# Questions and answers on a minibinder for a SiaB family protein kinase

The target is a SiaB family protein kinase from Erwiniaceae.

Target sequence: MVKLFLENHEQSQKVRRRLFSSFVEIAQNILRYSQDSRALSHNDQLYRFGSLSLRYDGGRYYLESANLVGSDASVQLRGDLDSLRVMNADEIKQAYRSRLRAESPVWSKGANIGLLTLARDVSEPLEYCFQPLEASELSAFWLKATICHD

Starting binder sequence: MDKEKLEKLLKIAFKALEKAEEELEEEGFDSEELKKKLNNPSFLLEIELDEENNELIMRFYKYDSEGNPFAWFKLKYNIEKDEPYEPKVYAKL

This is the structural model for those sequences.
Amino acid sequence: MVKLFLENHEQSQKVRRRLFSSFVEIAQNILRYSQDSRALSHNDQLYRFGSLSLRYDGGRYYLESANLVGSDASVQLRGDLDSLRVMNADEIKQAYRSRLRAESPVWSKGANIGLLTLARDVSEPLEYCFQPLEASELSAFWLKATICHD
Amino acid sequence: MDKEKLEKLLKIAFKALEKAEEELEEEGFDSEELKKKLNNPSFLLEIELDEENNELIMRFYKYDSEGNPFAWFKLKYNIEKDEPYEPKVYAKL
Repeated sequence: MVKLFLENHEQSQKVRRRLFSSFVEIAQNILRYSQDSRALSHNDQLYRFGSLSLRYDGGRYYLESANLVGSDASVQLRGDLDSLRVMNADEIKQAYRSRLRAESPVWSKGANIGLLTLARDVSEPLEYCFQPLEASELSAFWLKATICHD
Repeated sequence: MDKEKLEKLLKIAFKALEKAEEELEEEGFDSEELKKKLNNPSFLLEIELDEENNELIMRFYKYDSEGNPFAWFKLKYNIEKDEPYEPKVYAKL
């Protein structure tokens, strides 16, 4: 487990860097967008909660995450991910470079830099699903990133 | 939460987990099944930011091939302080 992200593993250094970077981006996404009603706040603060699993099978690493999101986050995340879904690898790299060079504040349109970084580093298109919860403004958000060993 | 700080805390967490796994292997040196389970790269992280207490909590779980948890690790950090803390690590054989 831990040796995968440390220097003394035989895995390609490139694969380890992409895998750790993707892990960080997904974890940051959870902390930014999670809205979980299990945590009650006395000061109107919410707990940011989510899960992130790593699996290895047949030369592929799978990072899968799940967290609850509100309606505003659902619209934003779906828009960003839908935009990435229709881009090829070169378009994603170009979008990433353009986003990095933007001198404007956080007002830039298009997918956020975290999702662009993730989309750049995965070996297959990001998979995702939003499943509305009954009688709630919350949706279950699932995200899967695949990184091939080679 | 600042991404650079999250990245730093995750690196610290992974180093603490590596040490804990090494200690479990040493204690279970007569158990080839335990060594095989610990070398499996698969894990689950539950991550929680408690904004009221400014705490980042990370729970790592290891599962066997039957889907049963056999080890878990909990790390907790105060995010207002820029210094690493000794995480409380819990594991069972």

Every structure and every binding effect described here is computed from structural models; none has been measured.

## 1. E21A/E48R

Q: The working design, meaning the best so far, is at this point the starting sequence. Its E21, on helix 1, rests against the target's M1, and its E48, on strand 1, lies over the target's Y47 and F49. Would swapping it for the E21A/E48R variant improve our predicted hit?

A: No, a setback is predicted, and the working design stays. A21 is too short to do more than graze the target's L4. R48 still covers Y47 and F49, but it brings a positive charge close to the target's own R48, and that repulsion may be part of the cost. The two mutations can't be separated.

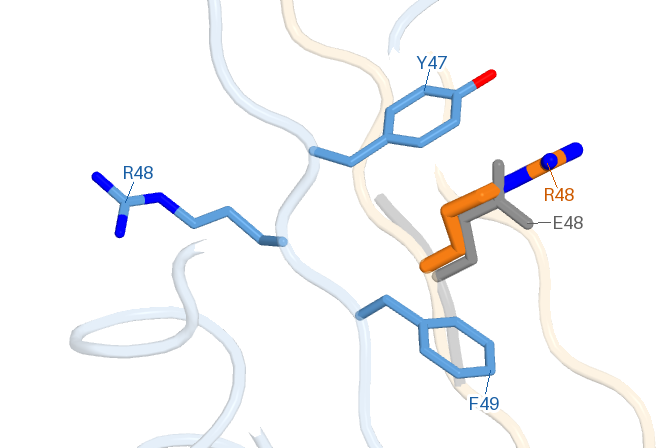
Close-up of E48R with the target's Y47, R48 and F49; the old side chain is gray, the new one orange and the target's residues blue. Here and below, any dashes link polar atoms that lie close in one sampled model; the discussion ignores those that don't recur across predictions.

## 2. K3N/F14V

Q: K3 and F14 both sit on helix 1. K3 lies along the target's V24 and E25 and forms a salt bridge with E25, while F14 fills a space among the target's F5, F20 and F23. Explain what K3N/F14V does to the predicted binding.

A: It is expected to impair binding severely, so the working design is kept. N3 keeps a hydrogen bond to E25 but has no charge to offer it. V14 touches only the target's V2, leaving all three phenylalanines. Losing that aromatic bulk is a likely reason, though the pair was only modelled together.

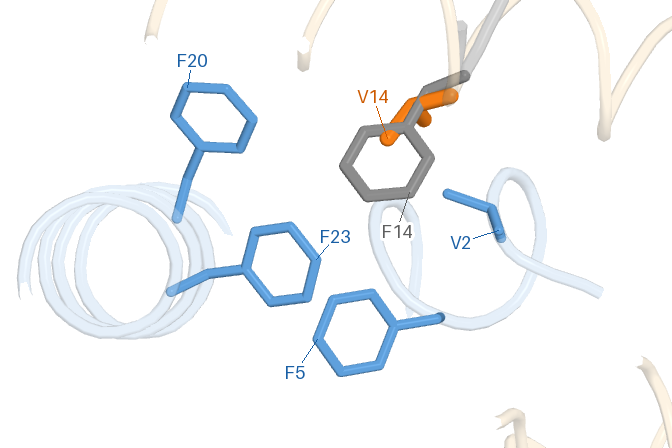
Close-up of F14V with the target's V2, F5, F20 and F23.

## 3. L10N/L56M

Q: L10, in the middle of helix 1, is buried against the target's F20, F23 and V24. L56, on strand 2, touches the target's L31. Would the L10N/L56M variant outcompete the working design for the target?

A: No, plausibly it would lose by a wide margin, according to the models, and the working design stands. Neither new side chain can be placed with confidence. A polar asparagine facing two phenylalanines and a valine is a probable culprit. M56 is still greasy, so it looks the less suspect of the two, but nothing here proves that.

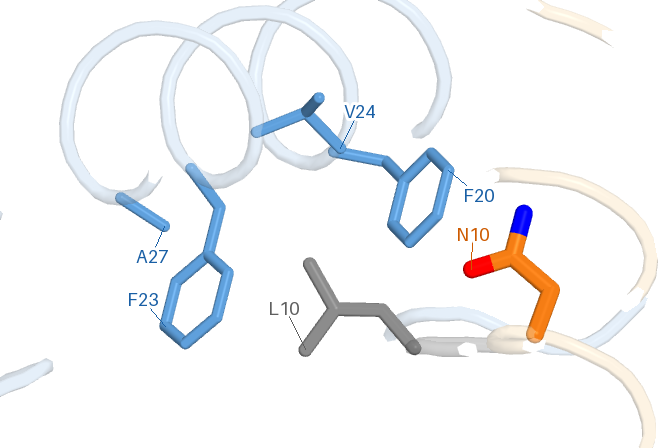
Close-up of L10N, laid onto the earlier design's pose, with the target's F20, F23, V24 and A27.

## 4. S42R/L45I

Q: Both positions are on strand 1. S42 only just reaches the target's L54, R55 and Y56. L45 presses on the target's F23, and its backbone pairs with that of L52. How would binding shift if the binder took on S42R/L45I?

A: It would likely weaken, the prediction says, and the working design is unchanged. I45 keeps both the F23 contact and the backbone pairing, so its own contacts don't explain the loss. R42 gains no firm hold and places a positive charge near the target's R55, which may be unfavourable. Elsewhere, the binder's P41 lets go of the target's Y56.

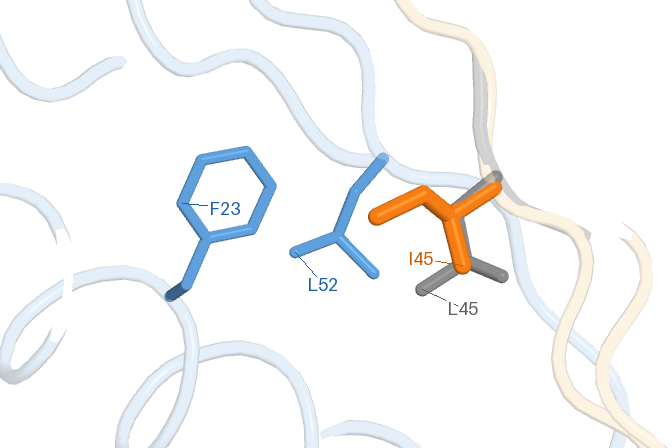
Close-up of L45I with the target's F23 and L52.

## 5. E48W/D50I

Q: E48 and D50 are neighbours on strand 1. E48 lies over the target's Y47 and F49, and D50 touches Y47. Characterise the predicted effect of E48W/D50I on binding to the target.

A: Unfavourable: binding is expected to suffer, and the working design remains. The new side chains do find partners, W48 on the target's F49 and S51, I50 on its Y47 and F49. But the whole binder resettles, and its L10 loses the target's F23. The bulk of the tryptophan may force that shift, at the helix's expense.

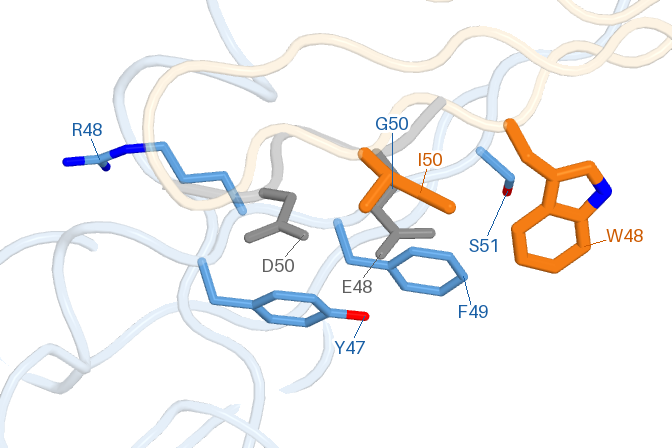
Close-up of E48W and D50I, the old binder laid onto the new pose, with the target's Y47, R48, F49, G50 and S51.

## 6. L6R/N40L

Q: L6, near the start of helix 1, nestles against the target's A27, Q28 and L31. N40, in the loop before strand 1, has only a glancing contact with the target's M1. Would swapping the working design for the L6R/N40L variant improve our predicted hit?

A: No, a large setback is predicted, so nothing is carried forward. Neither R6 nor L40 settles into a reliable position. The likelier reason is R6, a long charged side chain where the target offers mostly greasy surface, though N40L was changed at the same time.

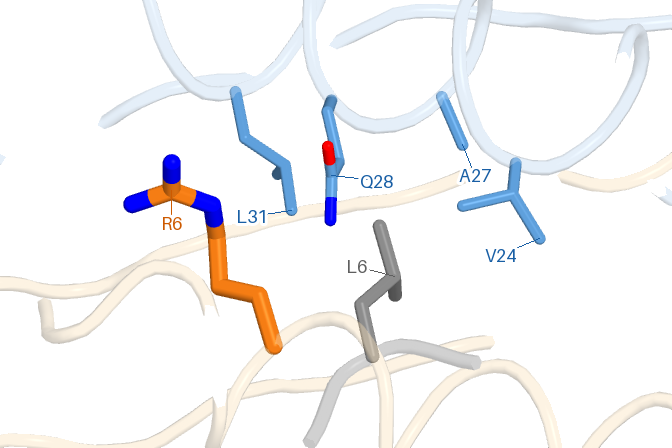
Close-up of L6R with the target's V24, A27, Q28 and L31.

## 7. S42L/I47W

Q: On strand 1, S42 skims the target's L54, R55 and Y56. I47 sits against the target's I30 and L31, and its backbone pairs with that of G50. Explain what S42L/I47W does to the predicted binding.

A: It is expected to impair binding badly, and the working design stays in place. W47 still reaches I30 and L31 and adds the target's A27, yet the backbone bond to G50 is gone. L42 has no lasting contact with the target. Tryptophan is probably too large to sit here without disturbing the strand pairing.

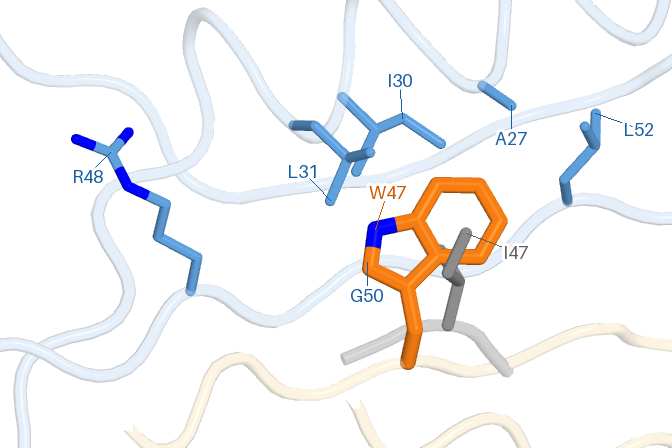
Close-up of I47W with the target's A27, I30, L31, R48, G50 and L52.

## 8. E7M/E46R

Q: E7, on helix 1, lies against the target's F20 and V24. E46, on strand 1, covers the target's F49. Would the E7M/E46R variant outcompete the working design for the target?

A: No, plausibly it would lose, on the models' evidence, and the working design holds. M7 touches the same F20 and V24, and R46 the same F49. The contacts therefore don't explain the result, and it can't be pinned on either mutation.

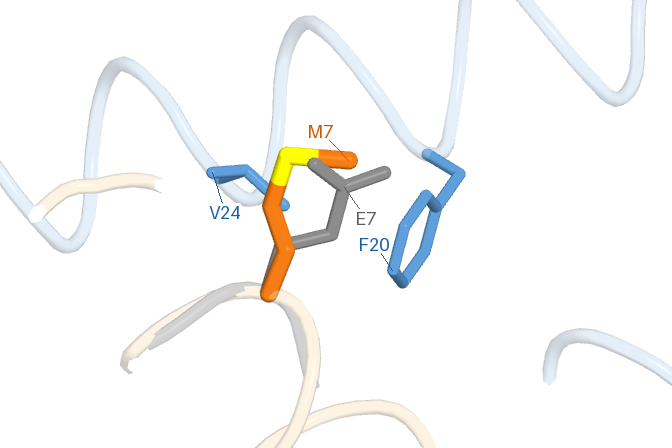
Close-up of E7M with the target's F20 and V24.

## 9. S42E/K62F

Q: S42, on strand 1, lightly meets the target's L54, R55 and Y56. K62, on strand 2, rests on the target's M1. How would binding shift if the binder took on S42E/K62F?

A: It would likely weaken, by prediction, and the working design is retained. E42 does gain a firmer contact with R55, whose charge is opposite to its own. F62, however, holds on to nothing on the target, so the lost M1 contact may outweigh that gain.

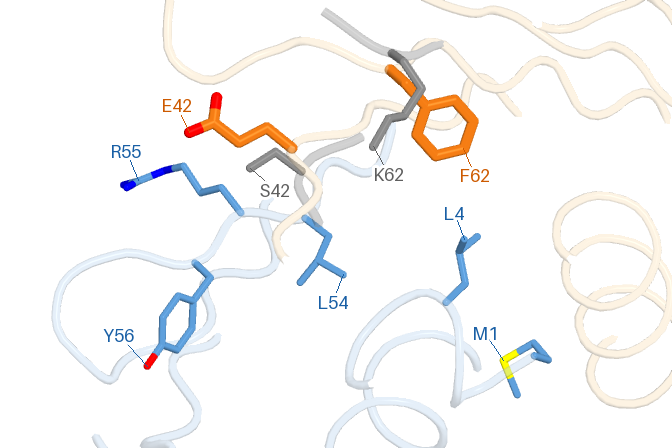
Close-up of S42E and K62F with the target's M1, L4, L54, R55 and Y56.

## 10. N39K/F43L

Q: N39, in the loop before strand 1, makes only a faint contact with the target's M1. F43, on strand 1, touches the target's M1, F5, F23 and L54, and its backbone pairs with that of L54. Characterise the predicted effect of N39K/F43L on binding to the target.

A: Favourable: binding is expected to improve, and this variant becomes the working design. L43 keeps F23 and the backbone pairing but gives up M1 and F5, while K39 has no steady contact. Fewer contacts make the gain surprising. A smaller greasy side chain may relieve crowding, with the binder's F14 now reaching M1, but N39K could also contribute.

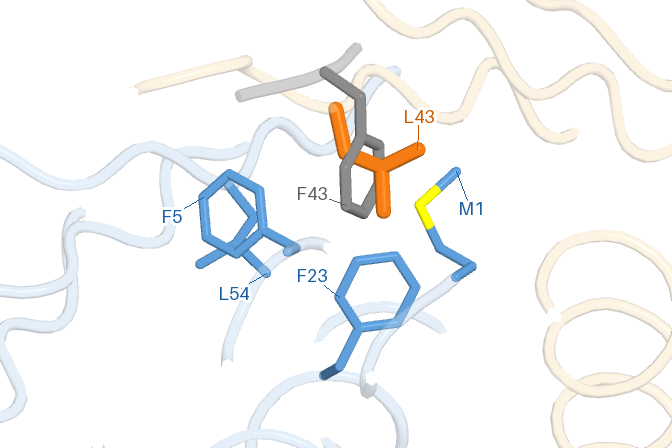
Close-up of F43L with the target's M1, F5, F23 and L54.

## 11. E46I/P84I

Q: E46, on strand 1, covers the target's F49. P84, on strand 4, is away from the target. Would swapping the working design for the E46I/P84I variant improve our predicted hit?

A: Yes, an improvement is predicted, and the variant is carried forward as the working design. I46 stays on F49 and adds the target's S51. A greasy side chain should suit an aromatic ring better than a charged one does, which is a plausible reason. I84 still touches nothing on the target, though an indirect effect can't be excluded.

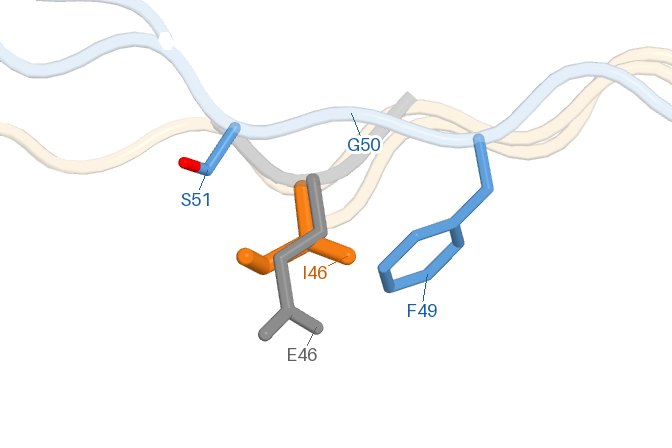
Close-up of E46I with the target's F49, G50 and S51.

## 12. S31R/F70A

Q: S31, in a loop, and F70, on strand 3, both lie clear of the target. Explain what S31R/F70A does to the predicted binding.

A: It is expected to impair binding, so the working design is unchanged. Neither R31 nor A70 meets the target, so direct contacts don't explain the loss. Around them, the binder's N40 and S42 lose their holds on the target's Y56 and R55. Trimming F70 to alanine might loosen the binder itself, but that is only a guess.

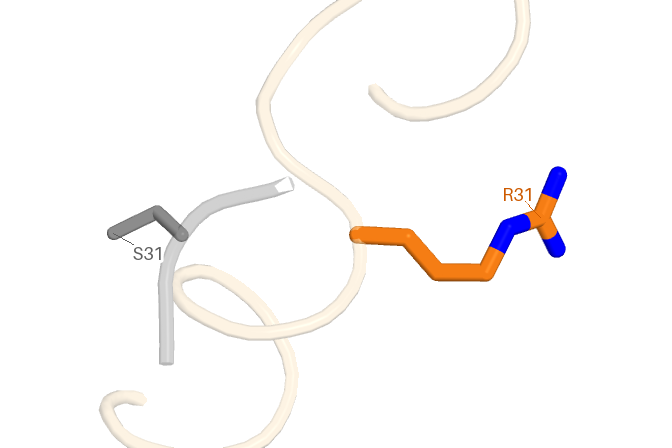
Close-up of S31R, the old binder laid onto the new pose, with no target residue near enough to be drawn.

## 13. L49H/L56F

Q: L49, on strand 1, touches the target's L31 and R48, and its backbone pairs with that of R48. L56, on strand 2, also leans on L31. Would the L49H/L56F variant outcompete the working design for the target?

A: No, plausibly it would lose, the models suggest, and the working design stays. H49 keeps the backbone pairing, but its side chain leaves both L31 and R48. F56 still meets L31. Swapping a greasy side chain for a more polar one beside L31 is a reasonable explanation, with L56F not cleared. The binder's M1 also loses its contacts with the target's Q28 and L31.

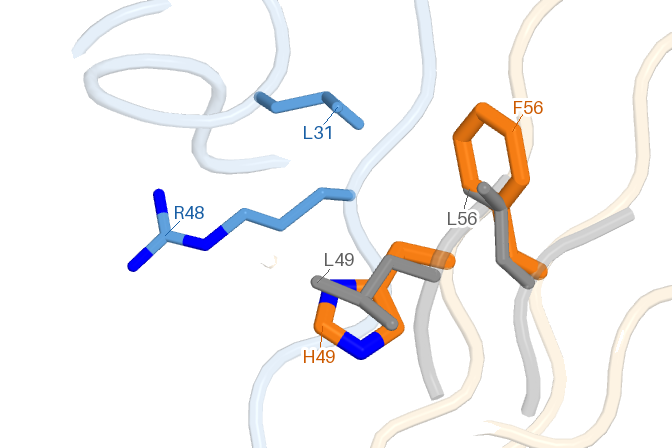
Close-up of L49H and L56F with the target's L31 and R48.

## 14. L10I/S31R

Q: L10, on helix 1, is buried against the target's F20, F23 and V24, while S31, in its loop, touches nothing on the target. How would binding shift if the binder took on L10I/S31R?

A: It would probably not shift, by prediction, and the working design is kept. I10 meets the same three residues, as expected from a side chain of equal size and greasiness. R31 forms a salt bridge with the target's E7, yet no net gain appears.

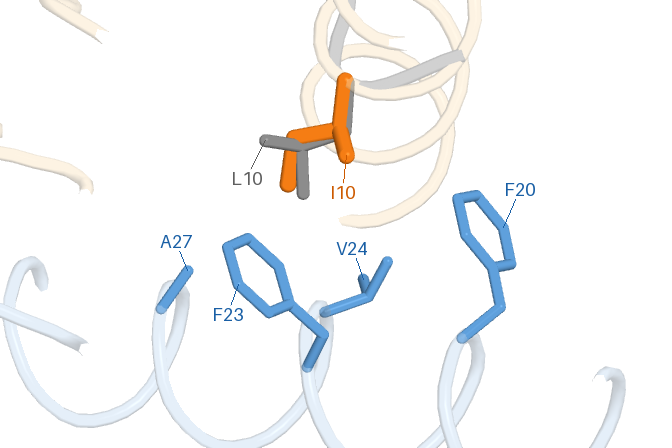
Close-up of L10I with the target's F20, F23, V24 and A27.

## 15. K11Q/S42T

Q: K11, on helix 1, lies along the target's F20. S42, on strand 1, now rests on the target's R55. Characterise the predicted effect of K11Q/S42T on binding to the target.

A: Neutral: binding is expected to be unaltered, and the working design stays. Q11 still covers F20, and T42 still rests on R55. Threonine is only slightly larger than serine and is also polar, which fits the even result.

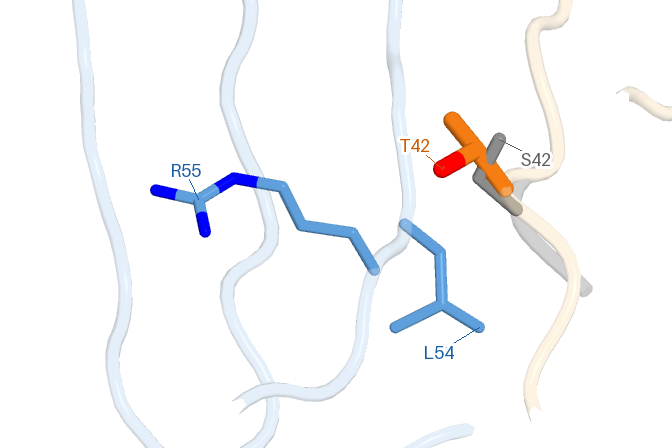
Close-up of S42T with the target's L54 and R55.

## The best design

Q: Which design is predicted to bind best?

A: The one carrying N39K/F43L and E46I/P84I, which is predicted to bind better than the starting design.

Final binder sequence: MDKEKLEKLLKIAFKALEKAEEELEEEGFDSEELKKKLKNPSLLLIIELDEENNELIMRFYKYDSEGNPFAWFKLKYNIEKDEIYEPKVYAKL

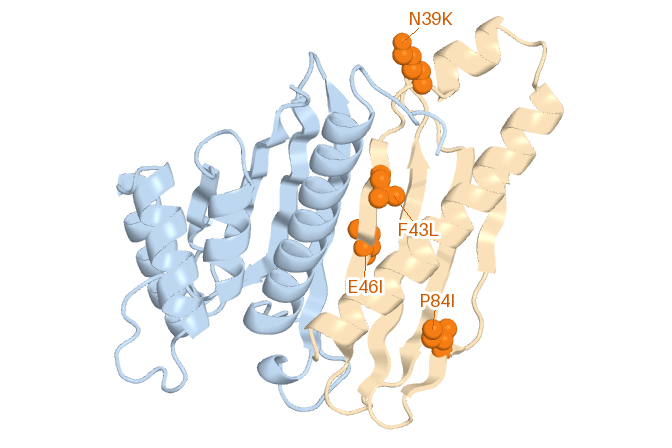
The whole final complex, target pale blue and binder pale orange, with the side chains that differ from the start as orange spheres.

## What this target wants from a binder

Q: Which positions carry the interface, and what does each need?

A: The predictions favor two elements working together. Helix 1 lays greasy side chains, L6, L10 and F14, against the target's F20, F23, V24, A27 and L31. Leucine and isoleucine look interchangeable at 10, while the pairs containing L6R, L10N or F14V all fall far behind. K3 adds a salt bridge with the target's E25.

Strand 1 pairs its backbone with the target's strand through 43, 45, 47 and 49. Leucine at 43 and isoleucine at 46 arrive in the improved designs, each alongside a second mutation, so their credit is shared. Isoleucine at 47 and leucine at 49 look worth keeping. At 42, threonine does as well as serine.

Q: What is best avoided?

A: The predictions disfavor polar or charged side chains in the helix's greasy face, and tryptophan at 47 or 48, where it comes with lost pairing or a shifted binder. Arginine at 42, 46 or 48 appears only in weaker designs, though always with a partner mutation. Added contacts alone are a poor guide: some weaker designs gain them, and one stronger design loses several.